Fitting a nanobody to a methyltransferase surface

This site on a class I SAM-dependent methyltransferase from Actinomycetes poses a mixed chemical problem. Its strands and helices present tryptophans and aliphatic side chains beside charged groups, so a nanobody covering the greasy parts must also accommodate their polar neighbors. None of these binders has been made or assayed, and all structures and outcomes are computed.

Target sequence: MLDVGCGTGVPVARSLAATGRRVTGVDISDVQIRRARELVPEAEFIRADATTLAFPPEAFDAVVCLYALIHIPVGEQPALLGRIASWLRPGGWLLVTTGHQAWTGTDEDWLGGGAAMWWSHADAATNRSWLLCAGLEVAHEEFVPEGDSGHVLFWARRPVS

Starting nanobody: QVQLVESGGGLVQAGGSLRLSCAASGSTISTYILGWYRQAPGKQREVVATSFSTGLTDYADSVKGRFTISRDNDKNTVDLQMNNLKPEDTADYYCRALRILSAEGILDYWGQGTQVTVSS

Predicted complex (target, then binder):
Amino acid sequence: MLDVGCGTGVPVARSLAATGRRVTGVDISDVQIRRARELVPEAEFIRADATTLAFPPEAFDAVVCLYALIHIPVGEQPALLGRIASWLRPGGWLLVTTGHQAWTGTDEDWLGGGAAMWWSHADAATNRSWLLCAGLEVAHEEFVPEGDSGHVLFWARRPVS
Amino acid sequence: QVQLVESGGGLVQAGGSLRLSCAASGSTISTYILGWYRQAPGKQREVVATSFSTGLTDYADSVKGRFTISRDNDKNTVDLQMNNLKPEDTADYYCRALRILSAEGILDYWGQGTQVTVSS
């Protein structure tokens, strides 16, 4: 399993590793990766930029991308989704967070990580279209409220050949 | 809090069938990803079958065509029908209910397990 933008590996990478599956976490922050290796020693962690990240085709049965997508320029997001789709085995799945309405801006302390983050995302209909264009089928779409706004979770599956 | 209780395990001869059942209580499971996992002695726990809330299912290659996962949202259950059992299917079998809401919002529940022994 691959966790893109894994932060400290807690709770997501740790919960996934508890299934007995091999988990690889990726984050651009040295501080987060150092913490993740201490907190989740059973998983593998790589410091990398998600926009340049490369894996072999069909290397993973699942990819989780929570909040990492919206921290890269919106113009690069379809290409990242296409790469993620290529990394999934047939029948593999993607869990991804996206925006609900189009927005671009900054947040100085996203997820309590202590780093300033740029936010850039499209609306839900556009993100759904990008998943479909990447060759994934949308198995579930859910709006998760957070105060007066929220985010959209997509569960997408690479079709079984 | 979701509580999961497995049943239906036991001893069976090779080529036989068993049906495992997992009853959930404390909340409805209709929005959860449900799964059956197994752990043989001395081995890592592995996924056997997954049921998505949309009705999509997935199976480990070793059990495709022999095992069927099904959910019943009205009874709040997820079952595993196991046909043509082999000695290598001997393991403890676990039910899981998973809902990932955000990077920090996870609901992840496991049953205590039911043992399946397949004799030759």

Numbering runs sequentially along each chain, with no antibody scheme. Changes are always in the binder, and each candidate is built on the incumbent, the best design so far.

The first candidate combines p.Thr54Pro in CDR2 with p.Leu101Ser in CDR3. Thr54 touches target Ala139 and hydrogen-bonds to its backbone, while Leu101 rests on target Val144 and makes a backbone hydrogen bond to target His151. With both changes, the complex is predicted to be less stable. No reliable bound arrangement emerges, so contacts cannot explain the loss.

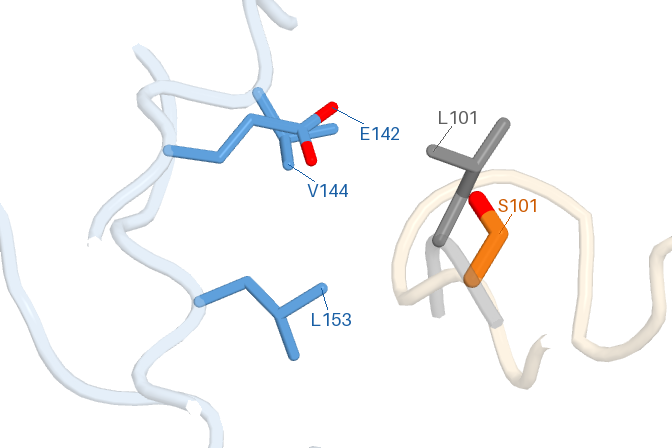
The p.Leu101Ser change near target Glu142, Val144 and Leu153, with the old side chain gray, the new one orange and target residues blue. The close-ups each come from a single predicted structure, whose polar contacts are dashed; the description keeps to bonds found in a majority of the models.

Next, p.Thr54Pro, again replacing the partner of target Ala139, comes with p.Ala103Ile, where alanine touches target Leu66 and Tyr67. This binder is expected to bind more avidly than the incumbent, and both changes stay. Pro54 grazes target Trp93 and Ile103 lies against target Tyr67. Contacts shift elsewhere too: binder Thr50 and Ser53 gain hydrogen bonds, while Ile33 and Phe52 lose tryptophan packing. The loops may settle better overall, but neither change can be credited alone.

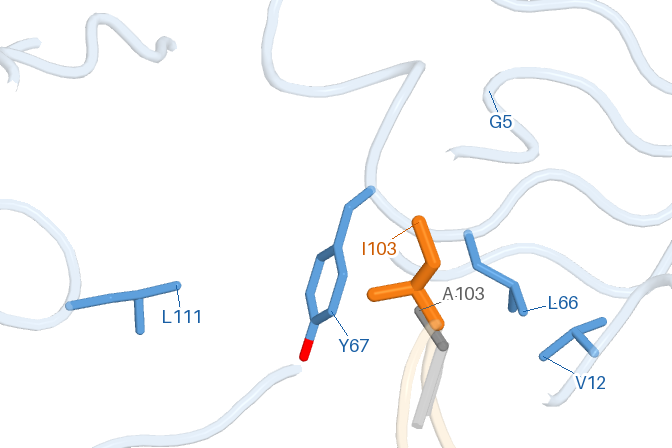
The p.Ala103Ile change near target Val12, Leu66 and Tyr67.

Now take p.Ser53Pro with p.Gly105Lys. Ser53 touches and hydrogen-bonds to target Trp93, and Gly105 has no steady partner. This variant's predicted binding outperforms the incumbent's, so both carry forward. Pro53 meets target Trp155, binder Pro54 now contacts both tryptophans, and Lys105 only brushes target Pro11. Adjacent prolines plausibly stiffen CDR2 and offer nonpolar rings to the indoles, though the lysine may also contribute.

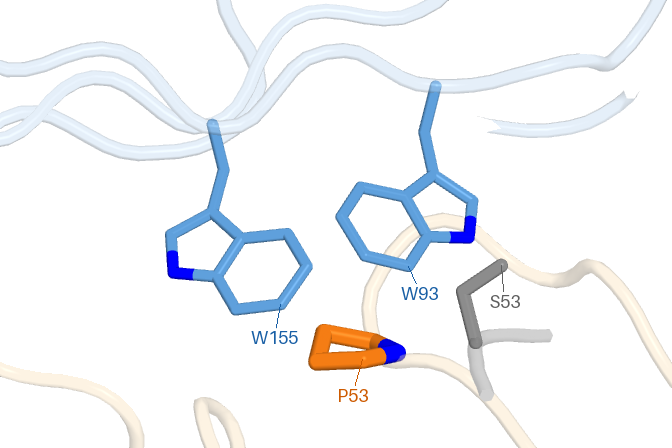
The p.Ser53Pro change beside target Trp93 and Trp155.

The following candidate carries p.Leu101Ser alone. In the incumbent, this leucine's steady contact is its backbone hydrogen bond to target His151. Modelled recognition of the target is far poorer. Serine merely skims target Val144, His151 and Leu153, suggesting that leucine's bulk helps seat the backbone for that bond.

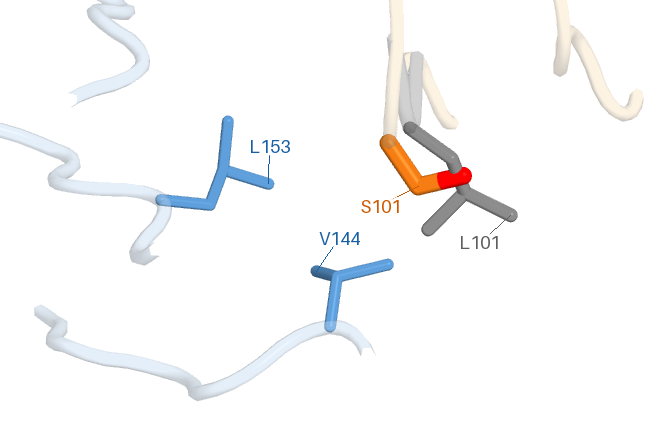
The p.Leu101Ser change beside target Val144 and Leu153.

Consider p.Phe52Ser with p.Ser102Ile. Phe52 lies against target Met1, Arg21 and Trp93, while Ser102 lightly touches target Val12, Leu66, Glu146 and His151. Assuming the binder acquires both, the complex is predicted to be much less stable. Ser52 touches and hydrogen-bonds to target Trp93, and Ile102 presses against target Glu146. Losing aromatic coverage could be costly, as could crowding a carboxylate with hydrocarbon.

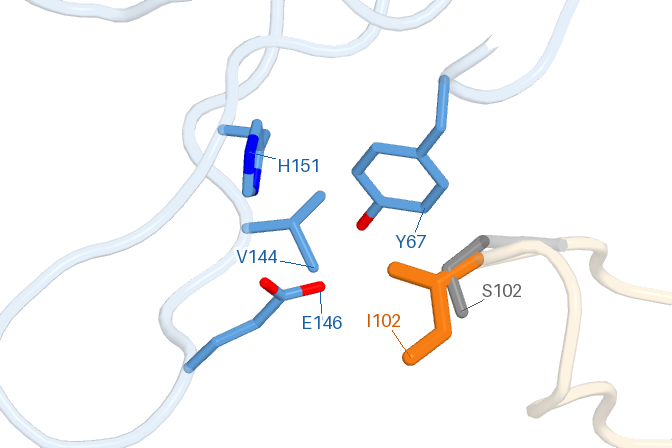
The p.Ser102Ile change among target Tyr67, Val144, Glu146 and His151.

In CDR3, p.Ile106Val shortens a side chain resting on target Pro11. The binder is expected to bind about as avidly as the incumbent, which stays. Valine reaches both Pro11 and Val12 on the target helix, so either branched aliphatic residue seems adequate.

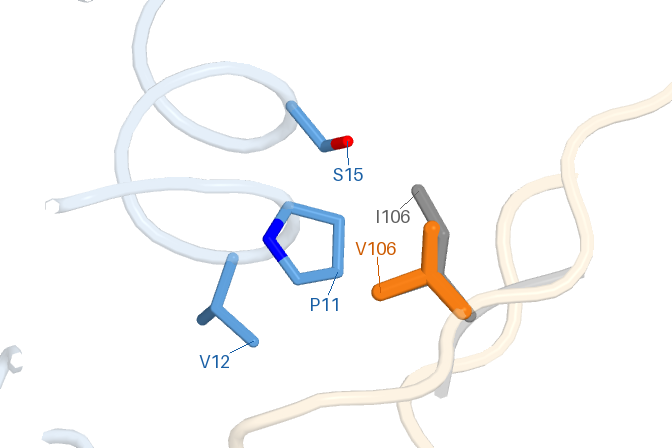
The p.Ile106Val change near target Pro11, Val12 and Ser15.

In CDR1, p.Thr31Ile replaces a threonine lying against target His140. The variant's computed binding underperforms the incumbent's. Isoleucine keeps the same contact, which leaves the result unexplained, although a hydroxyl may suit this polar neighborhood better.

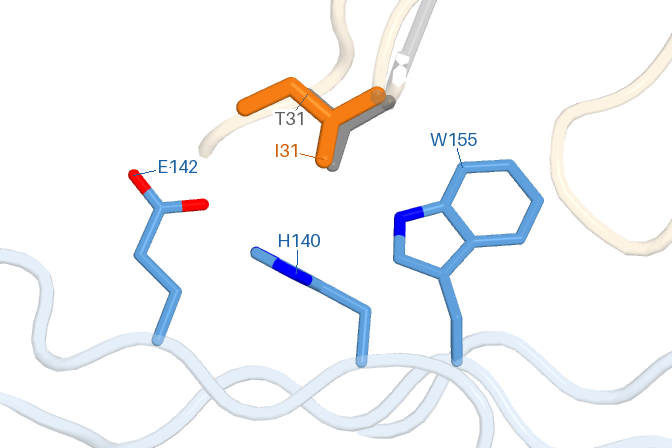
The p.Thr31Ile change near target His140, Glu142 and Trp155.

The pair p.Phe52Trp and p.Ile106Tyr enlarges two side chains, the first touching target Met1, Arg21 and Trp93, the second target Pro11. Predicted recognition is much poorer. Both keep their partners and Trp52 adds target Leu16, but binder Asp58 loses its packing against target Arg21. Either larger ring might disturb the surrounding fit.

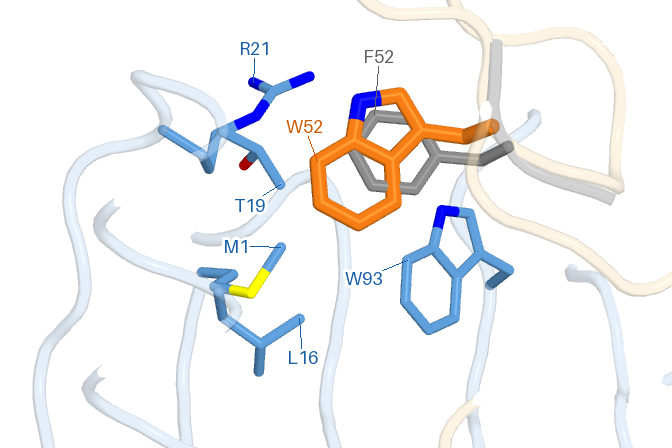
The p.Phe52Trp change among target Met1, Leu16, Arg21 and Trp93.

With p.Leu56Glu, a carboxylate replaces a CDR2 leucine that contacts target Asp61 and Trp93. Given this change, the complex is predicted to be more stable, and the candidate becomes the incumbent. Glu56 forms a salt bridge with target Arg21 and hydrogen-bonds to target Trp93 while still lying against it. Binder Ser30 and Pro53 also gain backbone hydrogen bonds to target His140. Glutamate probably fits because its methylenes preserve packing while its tip satisfies polar groups that leucine cannot.

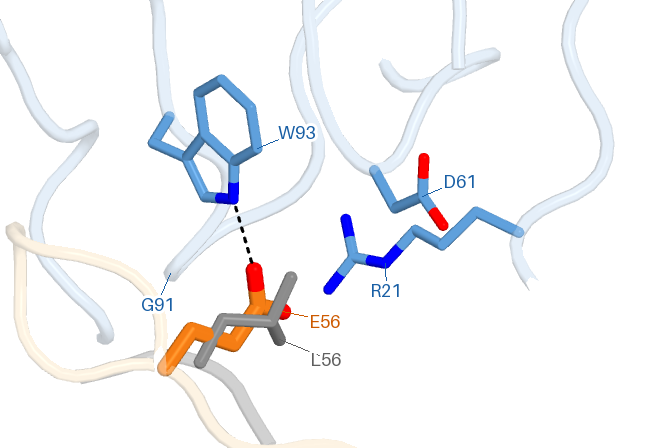
The p.Leu56Glu change among target Arg21, Asp61, Gly91 and Trp93.

Next is p.Pro53Met, at a proline that sits on target Trp155 and bonds through its backbone to target His140. This binder is expected to bind less avidly than the incumbent. Methionine still reaches the tryptophan, but binder positions 30 and 53 lose their bonds to the histidine, and Pro54 slips off target Trp155. Proline's contribution therefore seems to include shaping the loop.

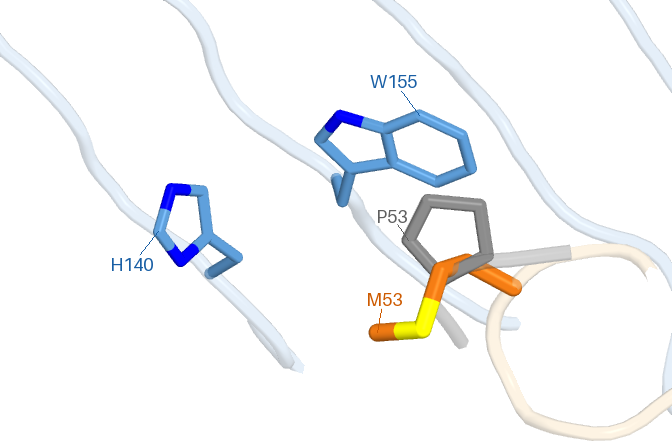
The p.Pro53Met change beside target His140 and Trp155.

Another candidate joins p.Pro54Val to p.Ile103Ala. Pro54 contacts target Trp93, Trp155 and Arg157, with a backbone hydrogen bond to the arginine, and Ile103 contacts target Tyr67. Predicted binding roughly parallels the incumbent's, and neither change is adopted. Valine reproduces proline's contacts, while alanine touches target Leu66 instead. Both positions appear to allow some nonpolar variation, unless opposing effects cancel.

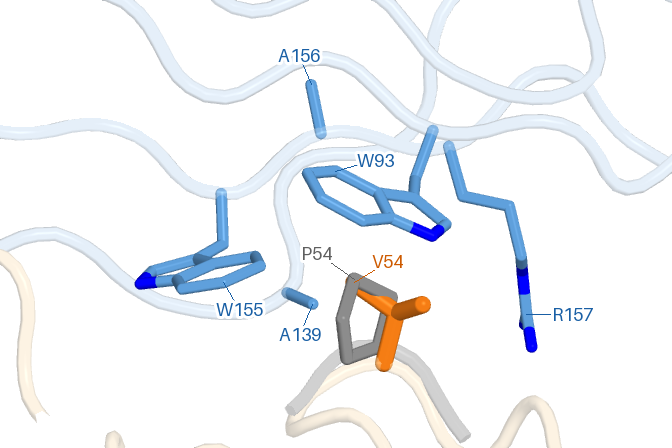
The p.Pro54Val change near target Trp93, Trp155 and Arg157.

Then p.Thr31Ile is paired with p.Pro53Ser. Thr31 now touches target His140 and Glu142, and Pro53 engages target His140 and Trp155. Modelled recognition is far poorer. Ile31 keeps only the histidine, Ser53 makes just glancing contacts, and binder Glu56 loses its hydrogen bond to target Trp93. Both changes may contribute, since single replacements at each position also fare worse.

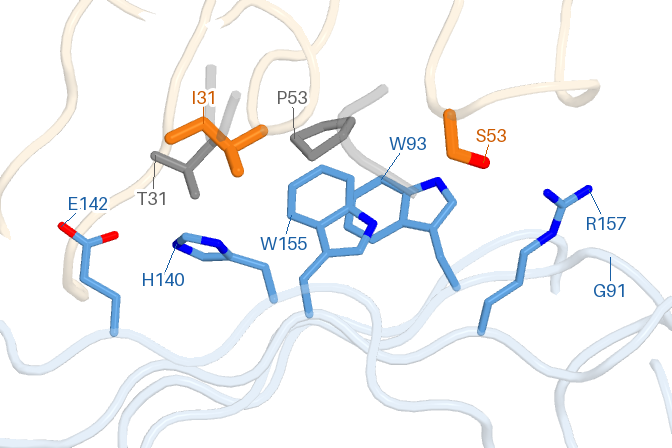
The p.Thr31Ile and p.Pro53Ser changes near target Trp93, His140, Glu142 and Trp155.

Now consider p.Thr50Tyr with p.Leu101Gln. Thr50 hydrogen-bonds to the backbone of target Thr19, and Leu101 engages target Val144 and His151. If the binder acquires both, the complex is predicted to be less stable. Tyrosine trades the hydrogen bond for packing. Glutamine keeps the backbone bond but loses target Val144, and binder Ile100 loses target Leu66. Looser nonpolar packing in CDR3 would fit the serine result at 101, though the tyrosine could share responsibility.

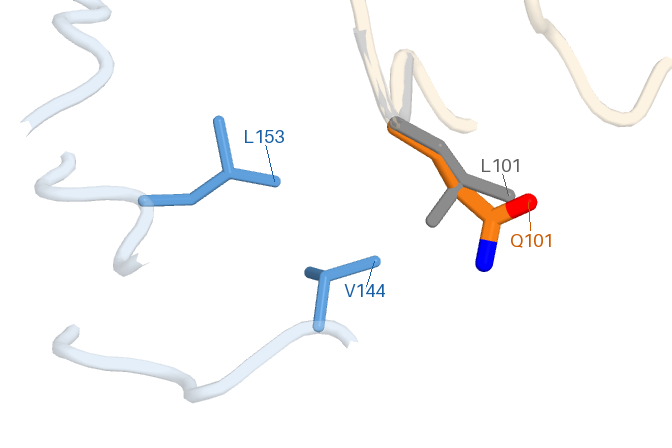
The p.Leu101Gln change beside target Val144 and Leu153.

The combination of p.Pro53Ser and p.Ile106Val alters the proline at target His140 and Trp155 and the isoleucine at target Pro11. This binder is expected to bind far less avidly than the incumbent. Val106 again contacts target Pro11 and Val12, but Ser53 only grazes target Trp155 and Arg157, and binder Pro54 loses target Trp93. Because the valine alone is about neutral in an earlier incumbent, losing proline is the likelier cause.

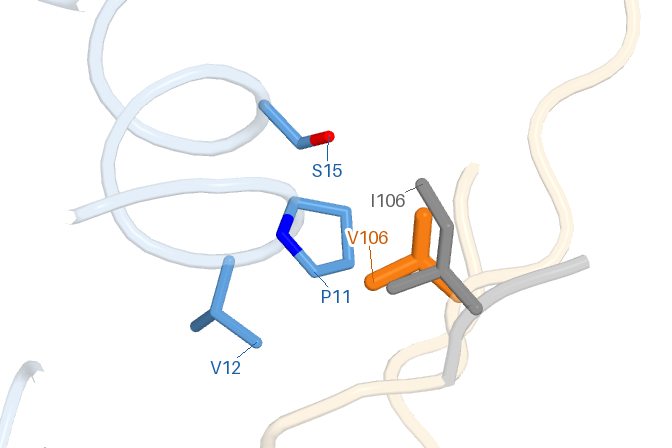
The p.Ile106Val change alongside target Pro11, Val12 and Ser15.

Take p.Pro54Glu with p.Lys105Trp. Pro54 lies against target Trp93, Trp155 and Arg157, while Lys105 hardly reaches target Pro11. The variant's computed binding underperforms the incumbent's by a wide margin. Glu54 keeps its packing and backbone bond with the arginine but forms no salt bridge and leaves both tryptophans, while Trp105 finds target Val144. Uncovering the indoles is a plausible cause, though the two changes are not separated.

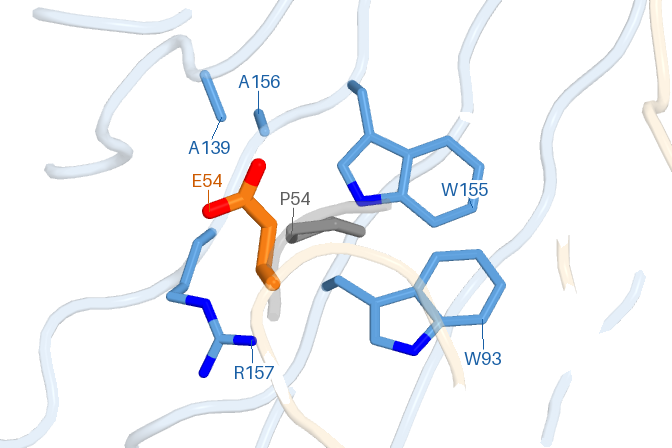
The p.Pro54Glu change near target Trp93, Trp155 and Arg157.

The best design overall carries p.Ser53Pro, p.Thr54Pro, p.Leu56Glu, p.Ala103Ile and p.Gly105Lys. It is predicted to bind far better than the starting nanobody, with a confidently modelled interface.

Final sequence: QVQLVESGGGLVQAGGSLRLSCAASGSTISTYILGWYRQAPGKQREVVATSFPPGETDYADSVKGRFTISRDNDKNTVDLQMNNLKPEDTADYYCRALRILSIEKILDYWGQGTQVTVSS

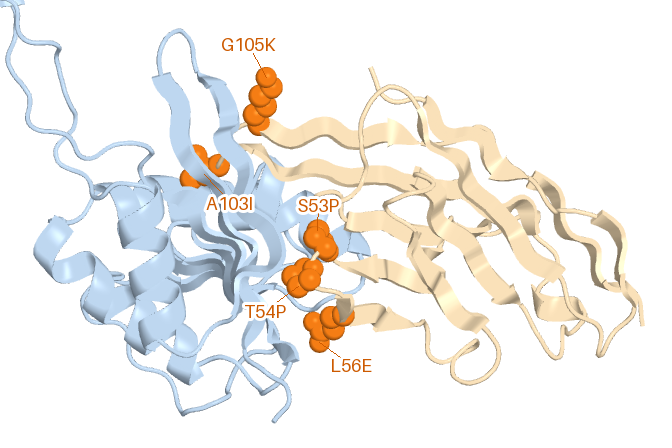
The whole final complex, with the target pale blue, the binder pale orange and side chains that differ from the start as orange spheres.

For this target, the predictions favor a compact, nonpolar CDR2 tip over target Trp93 and Trp155, with proline at binder position 53 and proline or possibly valine at 54. Around it they favor binder Phe52, Thr50 for its hydrogen bond, and Thr31 beside target His140. Binder Glu56, the one improvement isolated by a single change, joins Asp58 in pairing with target Arg21.

In CDR3, the favored design pairs Arg99 with target Glu142 and supplies aliphatic packing through Ile100, Leu101 and either isoleucine or valine at 106. The case for particular residues at 103 and 105 is weaker. The predictions argue against polar replacements at 101, giving up proline at 53 and isoleucine at 31. From paired changes only, they also discourage shrinking or enlarging Phe52, a charge at 54, isoleucine at 102, and large aromatics at 50, 105 or 106.